# Recognition of a tRNA Methyltransferase Fragment by an Antibody Fv

## The starting design

The target was tRNA (guanine(46)-N(7))-methyltransferase from Gammaproteobacteria, an enzyme that methylates a guanine in tRNA; the chain used here may be a single domain of it.

Target sequence: MAKKRHYKRRFVSPERMAIVTRSLKQGGWFHTATDWEHYAFWMVEVLDGFAGLTNKAGAGNFTDRPDFRPMTKFERRGLERGHGVWDLIYIKD

The binder was an antibody Fv, with a heavy chain (HC) and a light chain (LC).

Starting design: VH: QVQLQQSGAELARPGASVKLSCKATGYTYRLTRDQWVKQRPGQGMEWIGAIRPQIGITRYTQKFKGKATLTADKSSSTAFMQLRSLASEDSAVYYCAREEKEAAGVSYFYWGQGTTLTVSS VL: QAVVTQESALTTSPGETVTLTCRSSTGAGTTSNNVNWVQEKPDHLFTGLIGGKSYRDPGVPARFSGSLIGDKAALTITGAQTEDEAIYFCALRLKYLEVFGGGTKLTVL

Predicted complex (target, then binder):
């Protein structure tokens, strides 16, 4: 009986961000969001260290939920704790 | 509410190593960033580096790469800094500080009481 | 490498409003939420005051506020009190690094 293997895929990596950054115009931006707190903090550390990108909210910070991302049911429950969903926006220098 | 207790004063000889500790008590946000700062008279405050123990990422100011090593023990909520190849310029007060994220763009900082390191021949 | 500049000393009186400023040599960090303000009182007592977005740390008196004024970060004490006599540091987060200013000695006479 074959077991299903679940790999946690971290889209944000130096290799992938180099590709994404090359595809952005100067002043272009990308958004990522997760309800996985460990991954959120890992992403902010990696992206703040990445050359050619600037954190819109300032280094080490997450953004407020942008208008183009609707609030989830889980997110509404978690708002009083300040960590339902973590949003990041980075701008190409 | 969160209190950081640093280890006691250290006296060391040139060329030795020392390991300083910083233990947090009280309520602690799970994904903290523990940072270390050096203060010498006339030199101001120098940021050494930081560790996020839960994700395993450390960062150092270039000056302290190879001099300082940051580690942590999550189960005891204790951060550590090892300083190697001690010299007189390493004599200082060393502080730990803990950053806890409260909301997007908002962090609170808690400070330890400092550890005095004296390096004498 | 960026240098963070603060006034070396300021003098005020009880009840006055005083503003301390903080600026990086590159201009980085003065346009965003990257500013932290820390108070050092005698015997190495460090207390966080303001942590990004001008938000006061828990237990910090309401007379302390953070803001941006032009290309500088500012800490304003509205109605200074004698116990506010201390050294005030700003720290700017520049990418993943933190850079401290030299500190401002505030005297309250």
């Amino acid at each position: 009986m074959a077991k299903k293997r679940h790999y946690k895929r971290r889209f944000v990596s130096p290799e992938r961000m180099a590709i994404v950054t090359r595809s952005l115009k100067q002043g272009g931006w990308f958004h990522t969001a997760t309800d996985w707190e460990h991954y959120a903090f890992w992403m902010v550390e990696v992206l703040d260290g990445f050359a050619g990108l600037t954190n819109k909210a300032g280094a080490g910070n997450f953004t407020d939920r942008p208008d183009f991302r609707p609030m989830t049911k889980f997110e509404r429950r978690g708002l009083e704790r300040g960590h339902g969903v973590w949003d990041l926006i980075y701008i190409k220098d | 509410q969160v209190q950081l207790q640093q280890s006691g004063a250290e006296l060391a000889r040139p060329g030795a190593s020392v390991k300083l500790s910083c233990k947090a008590t009280g309520y602690t946000y799970r994904l903290t960033r523990d940072q270390w700062v050096k203060q010498r008279p006339g030199q101001g405050m120098e940021w050494i580096g930081a560790i996020r123990p839960q994700i395993g990422i450390t960062r150092y100011t270039q000056k302290f790469k190879g001099k300082a090593t940051l580690t942590a023990d999550k189960s005891s909520s204790t951060a550590f800094m090892q300083l190697r190849s001690l010299a007189s310029e390493d004599s200082a007060v060393y502080y730990c500080a803990r950053e806890e994220k409260e909301a997007a763009g908002v962090s609170y900082f808690y400070w330890g009481q400092g550890t005095t390191l004296t390096v004498s021949s | 490498q960026a240098v963070v500049t603060q006034e070396s000393a300021l003098t005020t009186s009880p009840g006055e409003t005083v503003t301390l400023t903080c600026r990086s040599s590159t201009g980085a960090g003065t346009t965003s939420n990257n500013v932290n303000w820390v108070q050092e009182k005698p015997d190495h007592l460090f207390t966080g005051l303001i942590g990004g977005k001008s938000y006061r740390d828990p237990g910090v008196p309401a007379r302390f506020s953070g803001s941006l004024i032009g290309d500088k970060a500012a800490l304003t004490i509205t109605g200074a009190q004698t116990e506010d006599e201390a050294i005030y540091f700003c720290a700017l987060r520049l990418k993943y690094l933190e850079v401290f200013g030299g500190g401002t000695k505030l005297t309250v006479l």

Residues were numbered sequentially along each chain, not by an antibody scheme. Every structure and outcome below was computed: a model's score for the predicted interface, not a laboratory assay, decided how each variant fared.

In the predicted complex, the HC lay along a target helix running from Glu37 to Gly49. HC Tyr29 hydrogen-bonded to Glu37, and HC Leu31 rested on Glu37 and Phe41. Around target Glu45 gathered HC Arg33, Arg52, Ile55, Ile57 and Arg59. HC Lys101 reached Phe41 and the loop residues Gly60 and Asn61. The LC covered the far end, where Lys95 hydrogen-bonded to the backbone of Asp48, Phe50 and Leu53, while Asn34 and Arg93 met Ala59 and Tyr96 met Gly49.

Each variant below was built on the template, meaning the best design so far.

## HC R33T

This swap fell in CDR-H1, where HC Arg33 formed a salt bridge with target Glu45. Threonine is shorter and uncharged.

The variant scored far below the template, which stayed unchanged. The model did not settle on a reliable placement for Thr33, so no new contacts could be read. The likely reason was the loss of a positive charge facing an acidic residue.

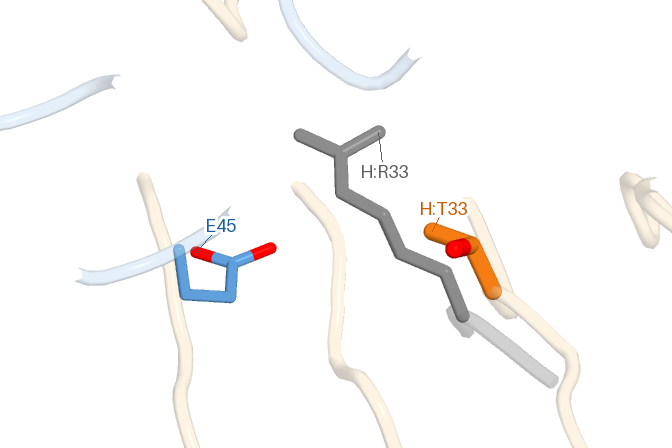
Close-up of HC R33T with target Glu45; the old side chain is gray, the new one orange and the target blue. These views use one predicted model apiece and draw its polar contacts as dashes; the text follows the consensus of the predictions, so the two can differ.

## HC I55L with LC Y96H

HC Ile55, in CDR-H2, packed against target His38, Trp42 and Glu45. LC Tyr96, in CDR-L3, lay against Gly49. Both positions changed together.

Predicted affinity was about the same as the template's, and neither swap was kept. Leu55 held His38 and Trp42 and exchanged Glu45 for Phe41; LC His96 stayed on Gly49. Elsewhere, HC Arg33 lost its salt bridge with Glu45 and HC Arg52 its contact with Phe41. Leucine and isoleucine are similar in size and greasiness, which probably helped the pair hold level.

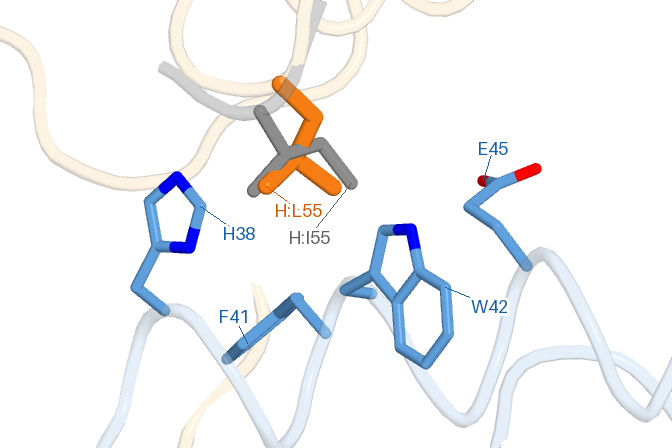
Close-up of HC I55L with target His38, Phe41, Trp42 and Glu45.

## HC I57A

HC Ile57, also in CDR-H2, packed against target Glu45. Alanine kept the nonpolar character but removed most of the side chain.

By the model, this variant was far less likely to bind, and Ile57 remained in the template. Ala57 had no dependable modelled position. Lost nonpolar bulk is the simplest inference.

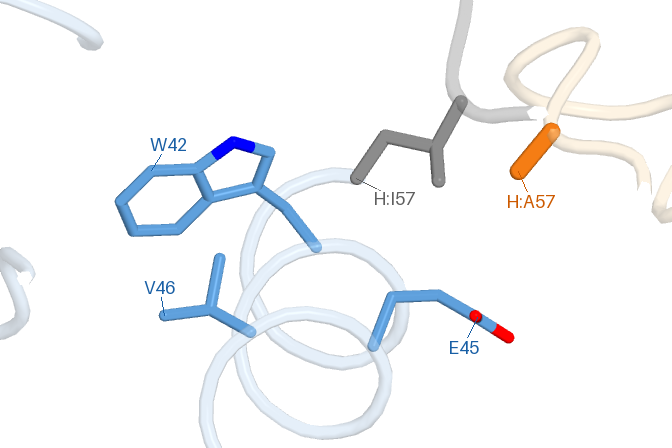
Close-up of HC I57A with target Trp42, Glu45 and Val46.

## LC R93P

LC Arg93, in CDR-L3, packed against target Ala59. Proline replaced its long, charged side chain with a short, rigid ring.

The variant scored below the template, so Arg93 stayed. The predicted pose was too uncertain to show what Pro93 touched. Losing the long, positively charged side chain may have been the cost.

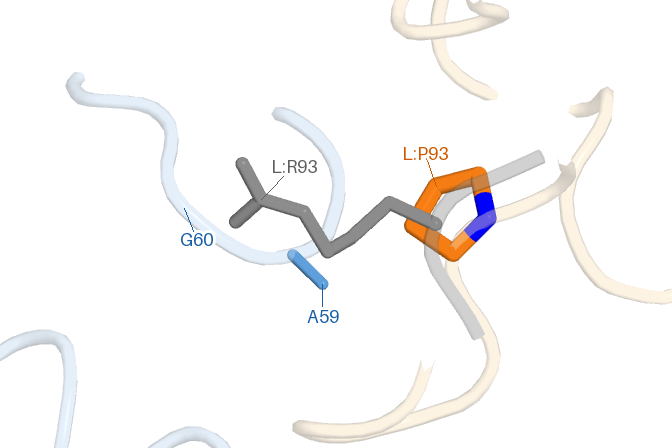
Close-up of LC R93P with target Ala59 and Gly60.

## HC L31V with HC R59L

HC Leu31, in CDR-H1, packed on target Glu37 and Phe41. HC Arg59, in CDR-H2, used its side chain to hydrogen-bond to the backbone of Glu45. The first swap shortened a nonpolar side chain; the second removed a charge.

Predicted affinity was far lower than the template's, and both original residues stayed. Neither new residue was placed with confidence. Loss of the arginine's polar contact could account for the drop, but the pairing left each swap's share unknown.

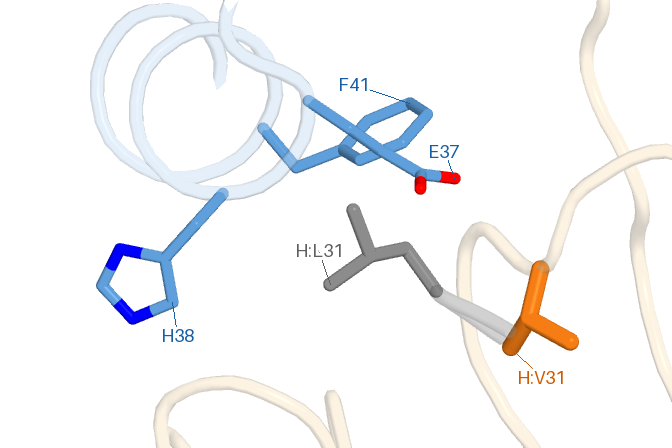
Close-up of HC L31V with target Glu37, His38 and Phe41.

## HC L31R with HC E102D

Here HC Leu31, resting on target Glu37 and Phe41, gave way to a long, charged arginine. HC Glu102, in CDR-H3, had no steady target contact; aspartate kept its charge on a shorter side chain.

The double variant scored far below the template and was set aside. Its modelled pose was not firm enough to assign contacts to either residue. Putting a charge where a nonpolar side chain had met Phe41 was a plausible cause, though the swaps were not tested apart.

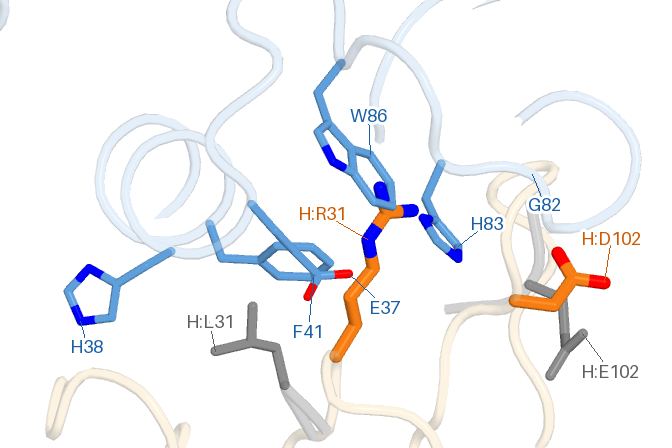
Close-up of HC L31R and HC E102D, with the variant laid onto the earlier design's pose and target Glu37, His38, Phe41, Gly82, His83 and Trp86 drawn.

## HC I57F with LC K53T

HC Ile57, packed on target Glu45, became a larger aromatic residue. LC Lys53, in CDR-L2, had no steady target contact and became a small, uncharged threonine.

The model rated this variant roughly level with the template, which did not change. Phe57 still packed on Glu45, and LC Thr53 still lacked a steady contact. HC Arg30 came to rest on Glu37, while HC Ile55 let go of Glu45. Phenylalanine probably served because it preserved nonpolar bulk.

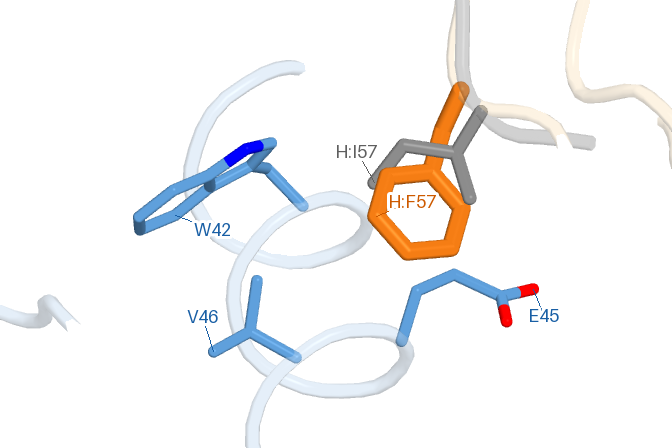
Close-up of HC I57F with target Trp42, Glu45 and Val46.

## HC G105L with LC S32A

HC Gly105, in CDR-H3, only grazed target Asn61 and Phe62. LC Ser32, in CDR-L1, made similarly slight contact with Gly58. Leucine added a nonpolar side chain at the first position; alanine removed a hydroxyl at the second.

The variant scored above the template, and both swaps were carried forward. Leu105 packed against Ala57 and Asn61, and the neighboring HC Ala104 gained a backbone-to-backbone hydrogen bond with Phe62. LC Ala32 had no steady contact. The added nonpolar surface of Leu105 was the likelier source of the gain, but the swaps were never separated.

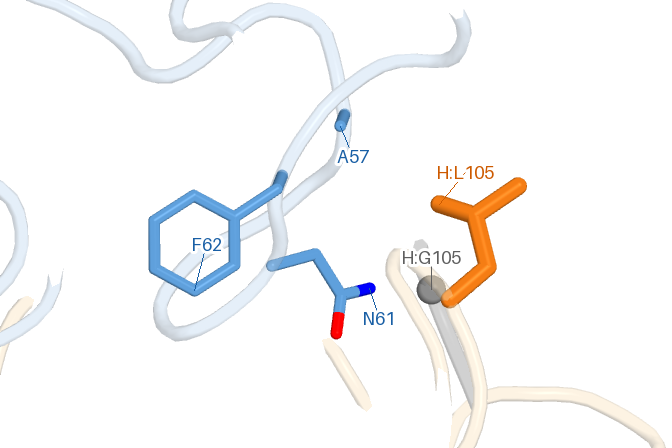
Close-up of HC G105L with target Ala57, Asn61 and Phe62.

## LC A32Q with LC R93M

In the updated template, LC Ala32 still had no steady contact, while LC Arg93 packed on target Ala59 and also formed a salt bridge with Glu45. Glutamine brought a longer polar side chain to the first position, and methionine an uncharged one to the second.

Predicted affinity was lower, and neither swap was kept. Gln32 brushed the loop from Thr54 to Gly58 without settling. Met93 kept Ala59 but lost the salt bridge, and LC Lys95 no longer packed on Asp48. The missing charge at position 93 was a reasonable suspect, not a proven one.

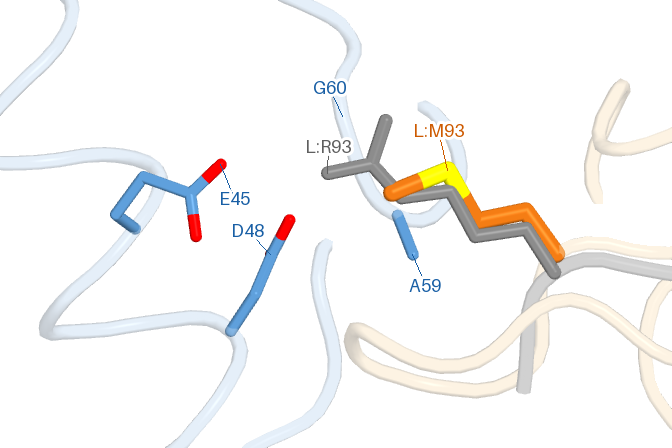
Close-up of LC R93M with target Glu45, Asp48, Ala59 and Gly60.

## HC A104V

HC Ala104 packed on target Phe62 and shared a backbone-to-backbone hydrogen bond with it. Valine made the side chain slightly larger.

This variant was less likely to bind, by the model, so alanine stayed. Val104 kept both contacts with Phe62. Farther away, HC Arg59 lost a salt bridge with Glu45, and LC Lys95 its packing on Asp48. The contacts at position 104 itself did not explain the decline.

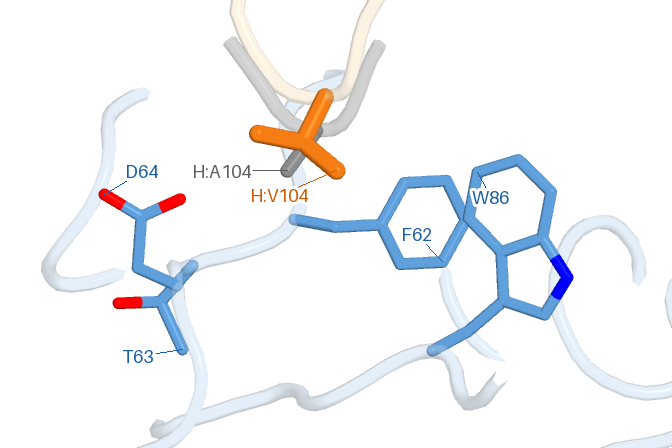
Close-up of HC A104V with target Phe62, Thr63, Asp64 and Trp86.

## HC L31Y

In the template, HC Leu31 packed on target Glu37, His38 and Phe41. Tyrosine offered a larger, aromatic side chain with a hydroxyl.

The variant scored above the template and replaced it, so Tyr31 was carried forward. It packed on the same three residues. With the contact partners unchanged, the gain perhaps came from the broader aromatic surface beside Phe41 and His38.

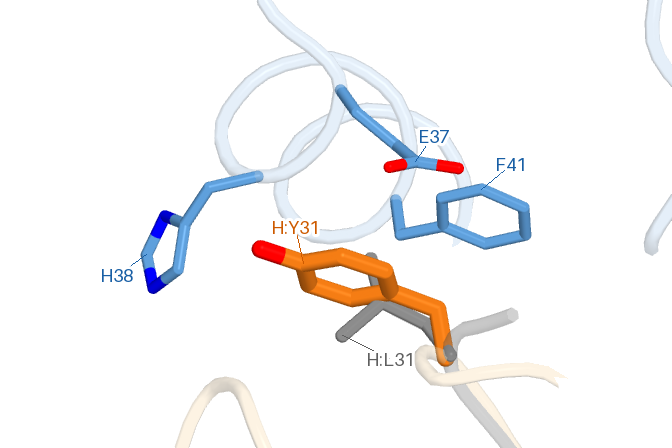
Close-up of HC L31Y with target Glu37, His38 and Phe41.

## HC Y31W with HC R33L

HC Tyr31 packed on target Glu37, His38 and Phe41, and HC Arg33 held its salt bridge with Glu45. Tryptophan enlarged the aromatic group; leucine removed the charge.

Predicted affinity fell far below the template's, and both residues reverted. Trp31 kept its packing and added a hydrogen bond to Glu37, while Leu33 made only marginal contact with Glu45. HC Arg30 gained a salt bridge with Glu37, but HC Gln54 lost its backbone hydrogen bond to His38, and HC Lys101 its packing on Asn61 and Phe62. Loss of the Arg33 charge was the likeliest cause, although tryptophan's own effect stayed hidden.

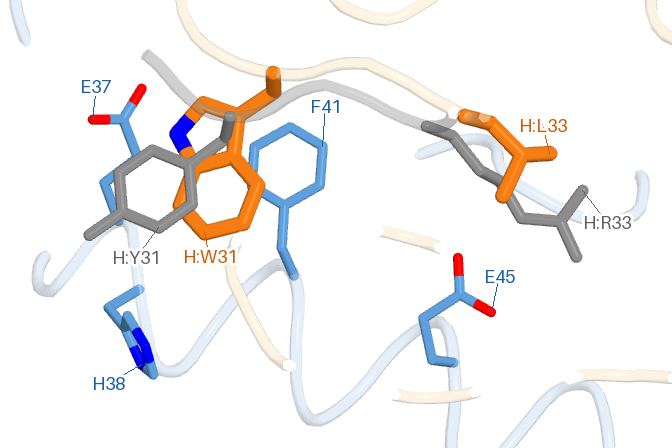
Close-up of HC Y31W and HC R33L with target Glu37, His38, Phe41 and Glu45.

## LC A32V

LC Ala32 had no steady target contact. Valine was a modest nonpolar enlargement.

The variant and the template were nearly indistinguishable by score, and alanine was retained. Val32 made no steady contact either, which fits a position with little direct role.

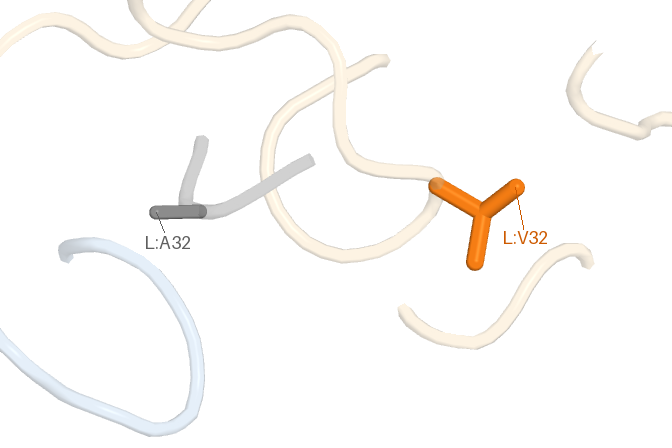
Close-up of LC A32V, with the old binder laid onto the new pose and no target residue close enough to be drawn.

## HC I57K

HC Ile57 packed on target Glu45. Lysine offered length and a positive charge beside that acidic residue.

The variant scored far below the template, and isoleucine stayed. Lys57 still packed on Glu45, but no salt bridge between them appeared. HC Arg30 gained one with Glu37, and LC Lys95 lost its packing on Asp48. A charged group probably suited this nonpolar position poorly.

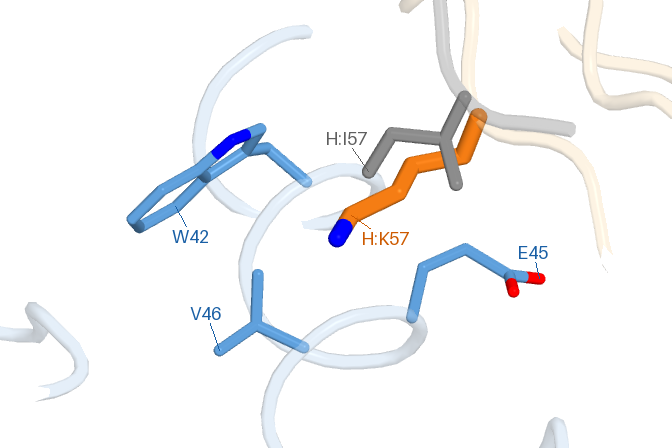
Close-up of HC I57K with target Trp42, Glu45 and Val46.

## HC A104H

HC Ala104 packed on target Phe62 and Thr63 and kept its backbone-to-backbone hydrogen bond with Phe62. Histidine added a larger, polar ring.

Predicted affinity was essentially unchanged, and alanine remained. His104 preserved those contacts and added a side-chain hydrogen bond to the backbone of Thr63. That bond brought no clear net gain, for reasons the contacts did not show.

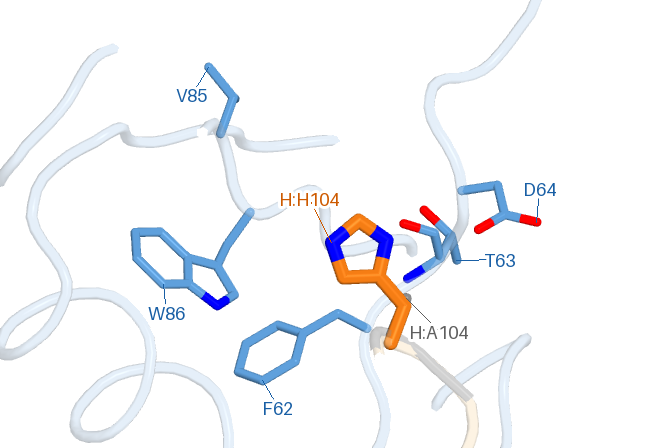
Close-up of HC A104H with target Phe62, Thr63, Asp64, Val85 and Trp86.

## The final design

The best design carried HC L31Y, HC G105L and LC S32A, and scored far above the starting design.

Final design: VH: QVQLQQSGAELARPGASVKLSCKATGYTYRYTRDQWVKQRPGQGMEWIGAIRPQIGITRYTQKFKGKATLTADKSSSTAFMQLRSLASEDSAVYYCAREEKEAALVSYFYWGQGTTLTVSS VL: QAVVTQESALTTSPGETVTLTCRSSTGAGTTANNVNWVQEKPDHLFTGLIGGKSYRDPGVPARFSGSLIGDKAALTITGAQTEDEAIYFCALRLKYLEVFGGGTKLTVL

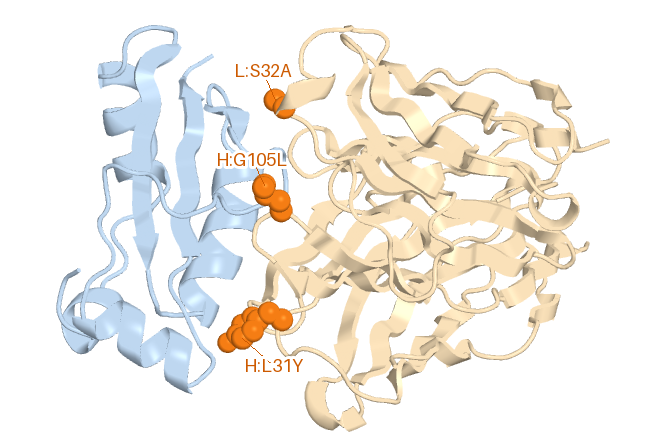
The whole final complex, with the target pale blue, the binder pale orange and the side chains that differ from the start shown as orange spheres.

## What this target wants from a binder

The predictions favored a positively charged cluster around target Glu45, bordered by nonpolar side chains. HC Arg33 was the clearest charged position: threonine alone was heavily penalized, and leucine failed in a pair. Still, one variant held level without the Arg33 salt bridge, so that contact was not the whole story. HC Arg59 also appeared worth keeping, though its only replacement was tested alongside another swap.

HC position 57 called for nonpolar bulk. Isoleucine served well and phenylalanine held level in a pair, whereas alanine and lysine each did badly alone. Being near an acidic residue did not make every positive charge welcome. At HC position 55, leucine seemed an acceptable substitute for isoleucine, again from a paired test.

HC position 31, facing Glu37, His38 and Phe41, favored tyrosine over leucine. Valine, arginine and tryptophan all appeared in losing pairs, so none was judged on its own.

At the loop, leucine at HC position 105 was a promising way to cover Ala57 and Asn61, with its share of the credit unproven. HC position 104 was best left as alanine: histidine brought no clear gain, and valine lowered the score. Since histidine is the larger of the two, size alone could not explain valine's result.

On the LC, the predictions favored keeping Arg93, since proline alone and methionine in a pair both scored lower. Lys95, never varied, anchored the LC to the backbone of Asp48, Phe50 and Leu53 and merited preservation. LC position 32 tolerated alanine or valine and offered little obvious leverage. The main things to avoid were removing the charge at HC Arg33 and shrinking or charging HC position 57.